The target is a DUF4283 domain-containing protein from *Thalictrum thalictroides*, and the stretch used here may be one domain of it.

Target sequence: MDNTIQDLTNSILASMNLPTQPMRIVLPVEMLQTNANQWNHAIIFTLMNGNHLNPNQVMRAGKIKWKVIDACDIVRAGNNRFVCRFYNNNDLDRVEEQQPWTIMGSLVLMEEFRTGMIAANVIFETLPLWMGFRGLELEHLNTKTVRMIASAAGIVQTVLPVGVIPRTAEGFRARVGVLVHLPLVQGYTFNTLSKGDVWISYKYNNLPSLLHNLFEARSQQK

Starting binder sequence, a 94-residue minibinder: MEERVAAALERFERAVGERLSPEDREEALRNLRAAFAPPDLAGVRVRGLGIDLPERSSPEEVVDELAEALRSRPPGAVAYFVSALRNLKPRRRR

Predicted complex (target, then binder):
């Protein structure tokens, strides 16, 4: 669009036999900054396998699901792509932190959206999952070791708790980013001081049934 | 830049025990070049995976940080690496 306008301008100047100097309109910086700031609290999302869904229904269902009916704007940003601007950071933080979500039966994939990003170029392939652990030994019960154990499942984002060391495996939780197109890792083998190698299982929290079936189907294929 | 990044990619492959295909290597380089093209980056954020990189990161430092994050090496470390680079963005100004 901007190149088309510049091309037209240059063509007119050339037909009038005038020097071709760049012409531009300087917009007020305050206006540009105000418009950019309205997108500081935004996500872009898509519904996995949701291309058939009515976009107006998706936008309404999203506001209801996230309890933000009067607290956000959702706009279409392409086929099966939606930008949601939250009016406050607390709603954005809650929605981001409480992934995974489903809307109209489809898994939501979302990414942070900021000024300068092109909505069509966003790649949706990762999902944060919270998980617990089964099979940790006494020597594993510290945050650094649990982080290393969690890293076999994906990219570790958070390990809880911070500070106080739980007495049992059930006291630790980790948030990991996983690729939705890879099999979900169910556990891994780790060394101990006295028991040789042991299997440690991951217990994923609040895994939607649609997502659970997808990971199982991919595992069974190979 | 290319020499330092190539060395860092070799360190990544050694750290995770998995080789980048030629296609993945080319995509990684393309995404790193795109992310570091602006002259005034305050830092770079790996989005979608929740990794915050140090302020004033270089492209080879991004690769080394991802190698550290992925060195515990479940299968698919390269897939995570390539995905992280697809969504590199400058950090917000302070």

Everything below, structures and outcomes alike, was computed by a prediction model, and nothing has been checked at the bench.

The target's site mixed two kinds of surface. One was greasy, built around Ile155, Val178 and Leu179 on its strands. The other was charged, with Glu112 and Glu125 offering negative charge and Arg114 offering positive charge. In the starting model, the binder's Ile51 and Leu70 lay against target Ile155, while its Tyr80 covered Ile155, Val178 and Leu179. The binder's Arg45 formed a salt bridge with target Glu112, and its Arg86 formed one with Glu125.

Each candidate below edited the working design, which was the best design so far. It is worth guessing each outcome from the heading before reading on.

## Candidate 1: R92K

Let's talk about R92K, in the binder's second strand. It was predicted not to change binding to the target, so the working design stayed as it was. Arg92 had sat close to target Arg114, a pairing of like charges. Lys92 still lay against Arg114, and it added a hydrogen bond and contact with target Asn40. Both side chains are long and positively charged, which may be why so little changed.

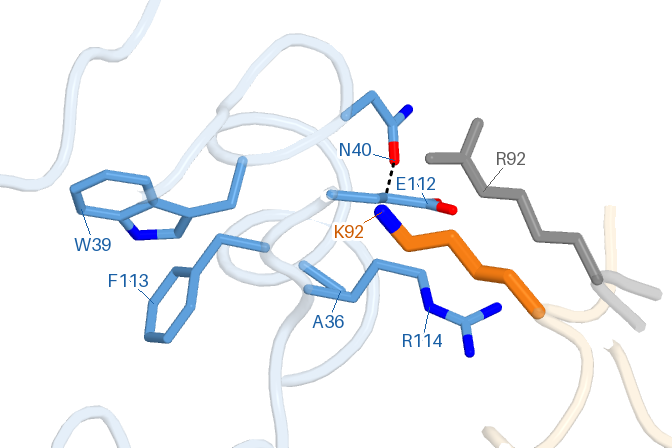
R92K, with the old side chain in gray, the new one in orange and nearby target residues, including Asn40, Glu112 and Arg114, in blue. These views use one predicted model apiece and draw its polar contacts as dashes; the text goes by what most predictions agree on, which may be fewer bonds.

## Candidate 2: Y80L

Y80L, in the binder's fourth helix, was predicted to render the binder more potent at binding the target, and it joined the working design. Tyr80 had covered target Ile155, Val178 and Leu179, and its side chain had hydrogen-bonded to the backbone of Leu179. Leu80 gave up that bond but kept all three greasy contacts. The binder also shifted: its Ser72 now met target Ser151, Pro74 met Gly154 and Pro75 met Val185. The smaller side chain probably let this neighboring loop settle against the target.

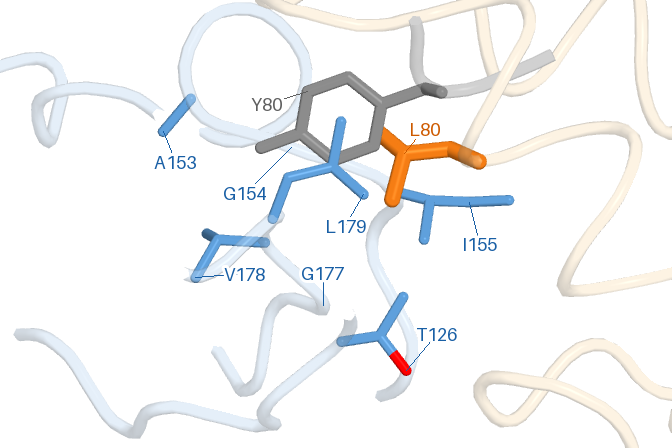
Y80L beside target residues Ile155, Val178 and Leu179.

## Candidate 3: G50V/L80K

My guess, going by the prediction, is that G50V/L80K weakens binding by a wide margin; the working design was kept. Gly50, in a loop, had only grazed target Gln157, while Leu80 covered Ile155, Val178 and Leu179. With both edits in place, the model could not settle on a clear placement, so the new contacts cannot be read. A charged Lys facing that greasy patch is a natural suspect, but the two edits were made together and neither can be blamed alone.

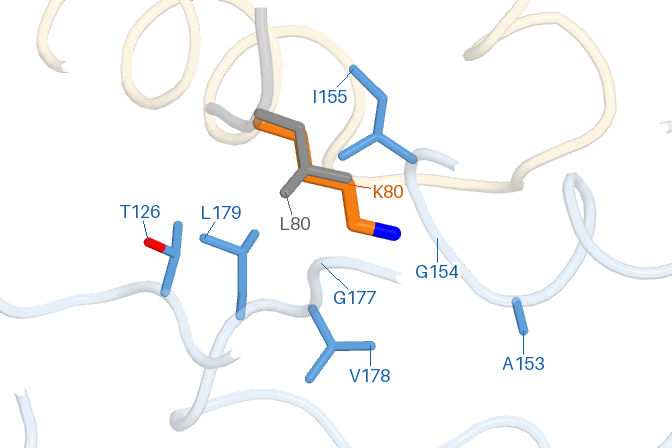
L80K laid onto the earlier design's pose, with target residues Ile155, Val178 and Leu179.

## Candidate 4: L49E

Versus the working design, L49E was predicted to bind far worse, and it was dropped. Leu49 sat in a binder loop, where it made only light contact with target Thr126. The Glu49 version gave no placement firm enough to interpret. Target Glu111 and Glu112 lie nearby, so the new negative charge was probably repelled by theirs.

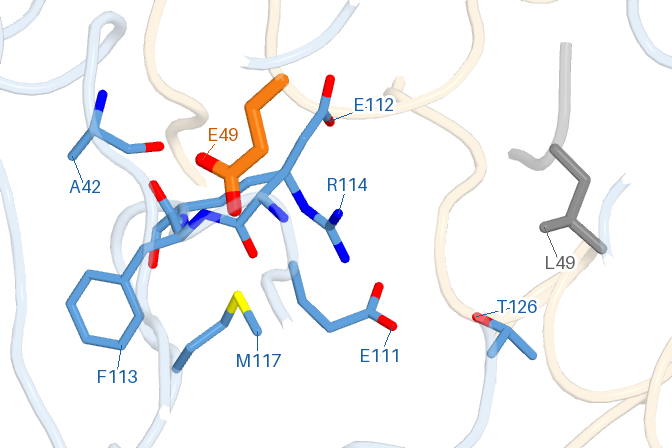
L49E laid onto the earlier design's pose, near target residues Glu111, Glu112 and Thr126.

## Candidate 5: K89P

Against the target, the K89P form was predicted to perform worse than the working design, which therefore stood. Lys89, in the binder's second strand, had lain along target Arg114. Pro89 held no lasting contact with the target, and the binder's Leu80 lost its contact with Ile155 as well. Pro is short and uncharged, so it probably could not replace what the long Lys side chain had been doing.

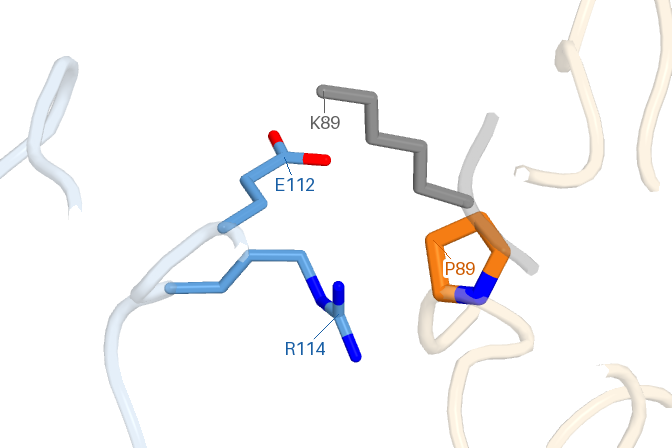
K89P beside target residues Glu112 and Arg114.

## Candidate 6: A69L/P75D

Let's talk about A69L/P75D, which was predicted to hurt binding to the target badly and was not carried forward. Ala69, in the third helix, had lightly touched target Ser151 and Ile155. Pro75, in the loop that follows, had rested against Val185. The edited binder had no dependable pose. Asp75 would have set a charge beside greasy Val185, which may have been costly, but the larger Leu69 arrived at the same time and the two effects cannot be separated.

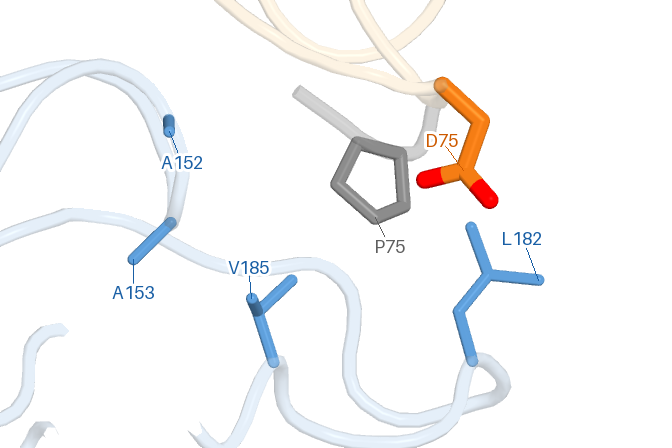
P75D laid onto the earlier design's pose, with target residues Ala152, Leu182 and Val185.

## Candidate 7: L49W/P75I

L49W/P75I was predicted to render the binder far less potent at binding the target, so the working design did not change. Yet the new contacts looked rich. Where Leu49 had only brushed Thr126, Trp49 lay against a broad group of target residues that included Ile43, Leu92, Met110 and Pro128, and its backbone hydrogen-bonded to Glu111. Ile75 moved from Val185 to Pro183. On the other side of the ledger, the binder's Pro74 lost Gly154 and its Leu80 lost Val178. These contacts do not explain so large a drop, and the pair was never split.

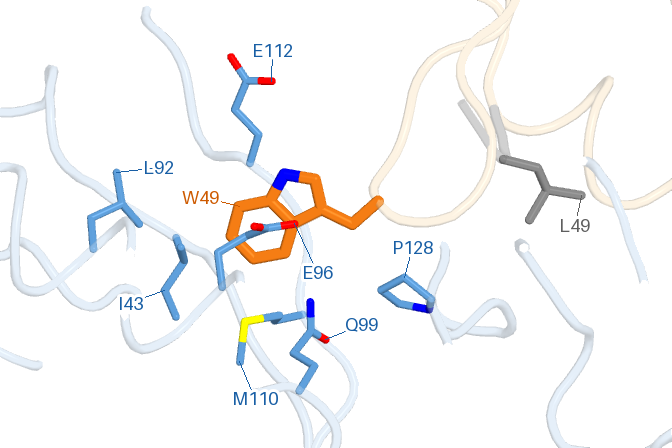
L49W with the old binder laid onto the new pose, near target residues Ile43, Leu92, Met110 and Pro128.

## Candidate 8: S83N

My guess, following the prediction, is that S83N strengthens binding, and it was added to the working design. Ser83, in the fourth helix, had made only slight contact with target Glu125 and Thr126. Asn83 lay firmly against Thr126, although the binder's Leu80 lost its contact with Ile155. Asn is also polar but a little longer, which probably helped it reach Thr126.

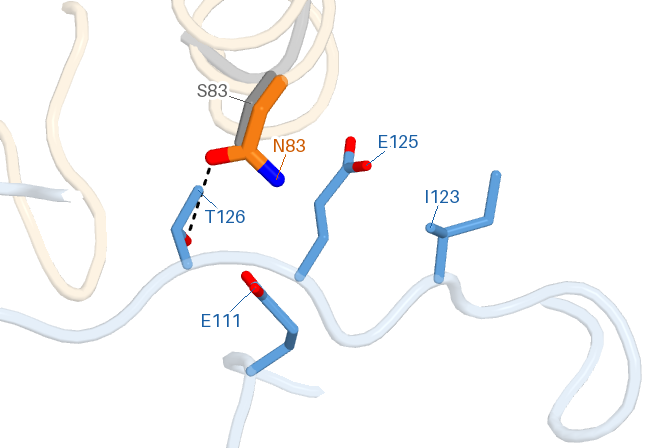
S83N beside target residues Glu125 and Thr126.

## Candidate 9: I51Y/L53Q

Versus the working design, I51Y/L53Q was predicted to bind far worse, and it was set aside. Both positions lie in the same binder loop. Ile51 had rested against target Ile155, and Leu53 had lightly touched Val156. Neither Tyr51 nor Gln53 held a lasting contact. The binder shifted, and its Leu49 came away from target Glu96, Met110 and Glu111. Tyr is larger and more polar than Ile, so it may have fitted poorly, but the share owed to each edit is unknown.

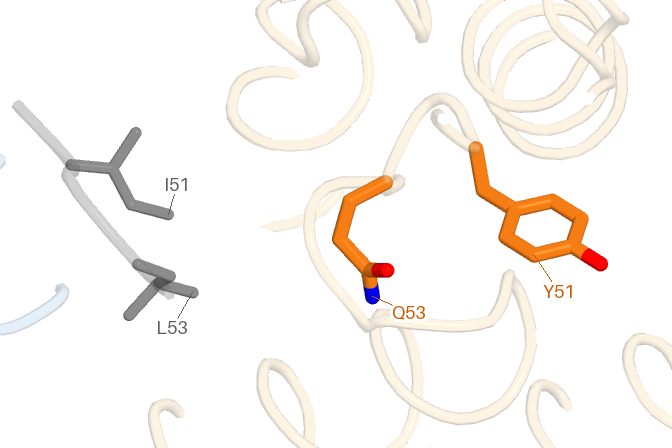
I51Y and L53Q with the old binder laid onto the new pose; no target residue is close enough to be drawn.

## Candidate 10: L70K/A79M

Against the target, the L70K/A79M form was predicted to perform far worse than the working design, which was retained. Leu70, in the third helix, had covered target Ile155, and Ala79, in the fourth, had sat against Leu179. After the edits, the model offered no trustworthy arrangement. Lys70 would have brought a charge to a greasy contact, a likely problem, though the bulkier Met79 could have contributed too.

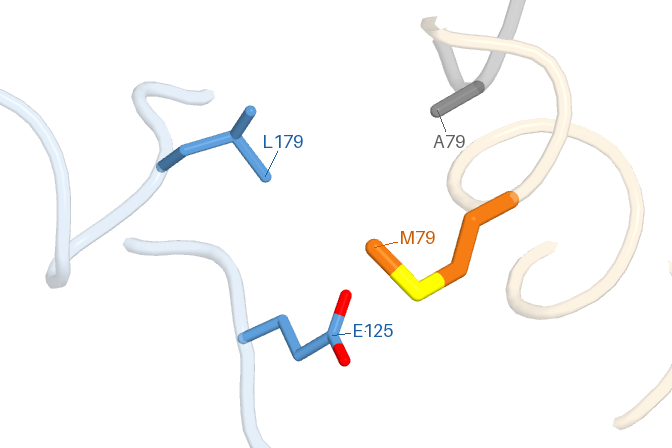
A79M beside target residues Glu125 and Leu179.

## Candidate 11: D52F/S72R

Let's talk about D52F/S72R, two loop edits predicted to hurt binding to the target severely. They were not kept. Asp52 had merely skimmed target Gln157. Ser72 had done more, hydrogen-bonding to Ser151 and resting against both Ser151 and Ala152. No reliable placement emerged for the edited binder. Arg72 is far larger than Ser and may not have fitted in that close contact, but Phe52 was changed alongside it.

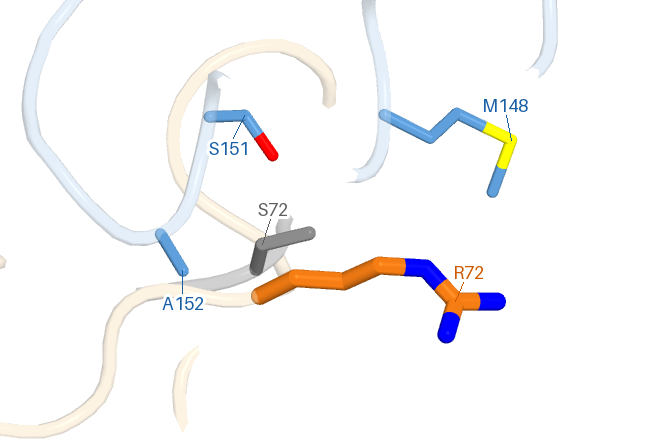
S72R beside target residues Met148, Ser151 and Ala152.

## Candidate 12: I51L/K89R

I51L/K89R was predicted to render the binder more potent at binding the target, and both edits entered the working design. In the loop, Ile51 had touched target Ile155; Leu51 kept that contact and gained Gln157. In the second strand, Arg89 repeated what Lys89 had done, with a salt bridge to Glu112 and contact with Arg114 despite the like charge. Both swaps preserved the character of the side chain, which probably kept the interface intact. The gain belongs to the pair, since neither was tried alone.

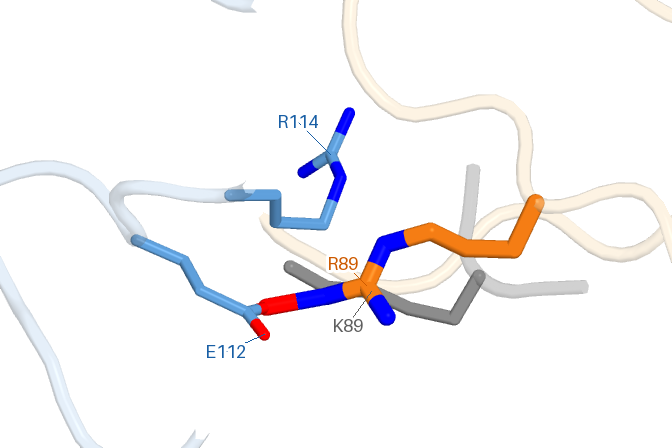
K89R beside target residues Glu112 and Arg114.

## Candidate 13: P74I

My guess, based on the prediction, is that P74I weakens binding greatly, so the working design stood. Pro74, in the loop before the fourth helix, had rested against target Gly154. With Ile74, the pose was too uncertain to read. Both side chains are greasy, so polarity does not account for the loss, and the contacts leave the cause open.

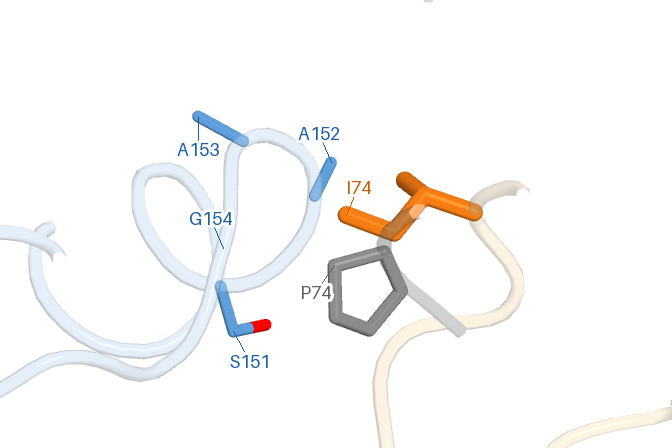
P74I beside target residues Ser151, Ala153 and Gly154.

## Candidate 14: L80Y

Versus the working design, L80Y was predicted to bind far worse, and Leu80 was kept. This edit put back the starting residue in a binder that had since changed elsewhere. Tyr80 touched more of the target than Leu80 had, adding Gly154, Ile155 and Leu182 to Val178 and Leu179. But the binder shifted, its Ser72 lost target Ser151, and its Pro74 lost Gly154. The bulkier ring probably pushed that loop away, the reverse of what Y80L had appeared to do.

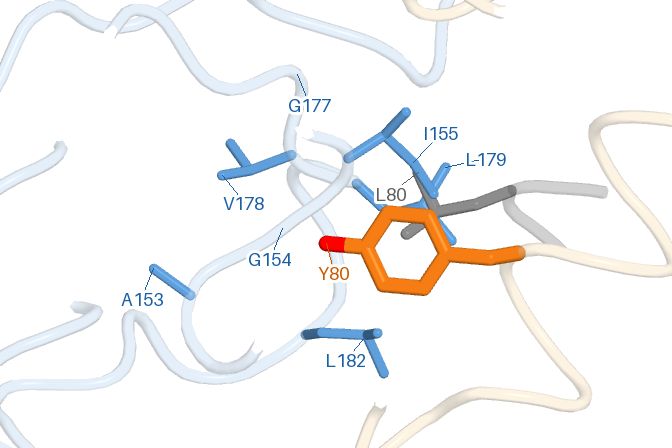
L80Y beside target residues Gly154, Ile155, Val178, Leu179 and Leu182.

## Candidate 15: A79W

Against the target, the A79W form was predicted to perform far worse than the working design, which remained in place. Ala79, in the fourth helix, had sat close against target Leu179. The model found no convincing position for the Trp79 binder. Trp is very much larger than Ala, so it was probably too big for so close a contact.

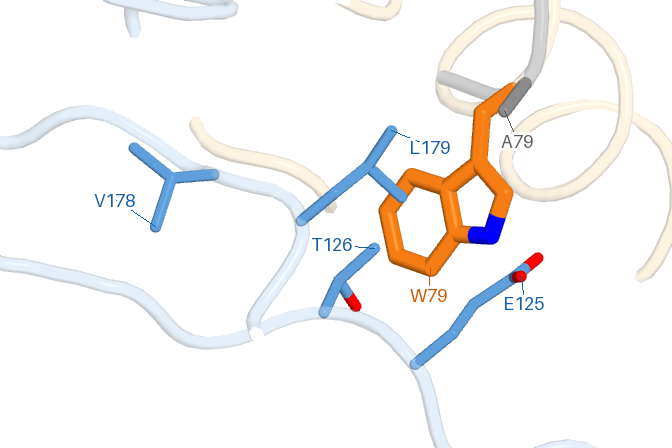
A79W laid onto the earlier design's pose, with target residues Thr126, Val178 and Leu179.

## Candidate 16: R89Y

Let's talk about R89Y, which was predicted to hurt binding to the target heavily and was rejected. Arg89 had formed a salt bridge with target Glu112 and lain along Arg114. Tyr89 lost both and touched Met117 instead. Tyr carries no positive charge, so it could not answer Glu112, and that is the likely reason for the drop.

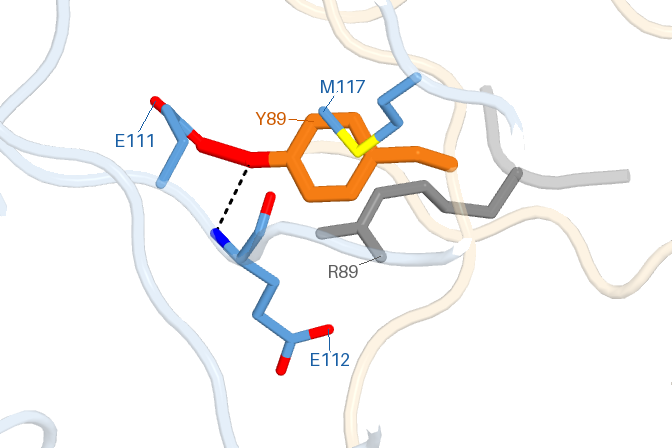
R89Y with the old binder laid onto the new pose, near target residues Glu111, Glu112 and Met117.

## Candidate 17: G76L

G76L was predicted to render the binder far less potent at binding the target, and the working design was left alone. Gly76, in the loop beside the fourth helix, had made slight contact with target Leu179 and Leu182. The Leu76 binder had no pose that could be relied on. Gly has no side chain to speak of, so the added bulk probably had no room.

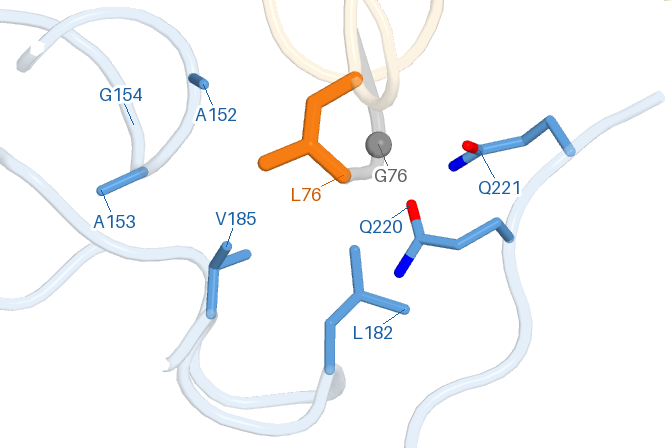
G76L beside target residues Gly154, Leu182 and Val185.

## The resulting design

The overall best was the working design formed at candidate 12, carrying I51L, Y80L, S83N and K89R. It was predicted to bind far better than the starting binder.

Final binder sequence: MEERVAAALERFERAVGERLSPEDREEALRNLRAAFAPPDLAGVRVRGLGLDLPERSSPEEVVDELAEALRSRPPGAVALFVNALRNLRPRRRR

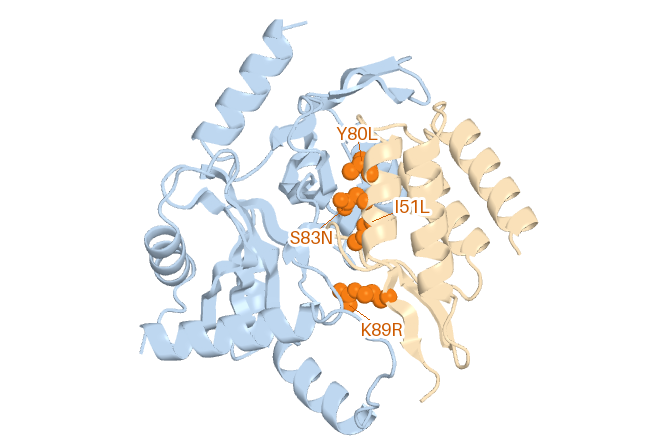
The whole final complex, with the target in pale blue, the binder in pale orange and the side chains that differ from the start as orange spheres.

## What this target wants from a binder

The predictions favor a greasy, well-fitted center. Position 80 wants Leu: Tyr did worse in both backgrounds despite making good contacts of its own, and Lys failed as part of a pair. Leu51 and Leu70 both cover target Ile155. The evidence there favors greasy side chains, more tentatively, because every edit at those positions came with a partner.

Around that center, the predictions favor restraint in size. Ala79 sits against Leu179, and Trp there was strongly disfavored. Gly76 did not tolerate Leu. Ser72, small and polar, suits Ser151 and Ala152, while Pro74 suits Gly154 better than Ile did. Pro75 is probably best kept, though its replacements were only tried in pairs.

At the edge, position 89 wants a long, positive side chain to meet Glu112; Pro and Tyr both lost ground. Arg86 makes a similar salt bridge with Glu125, but it was never varied. Position 83 favors Asn, which reaches Thr126. Position 49 should not carry a negative charge near Glu111 and Glu112.

The broadest lesson is to avoid judging an edit by its own contacts alone. Tyr80 and Trp49 both touched plenty of the target, yet their designs were predicted to do far worse. What the predictions favor is a side chain that makes its contact and leaves its neighbors in place.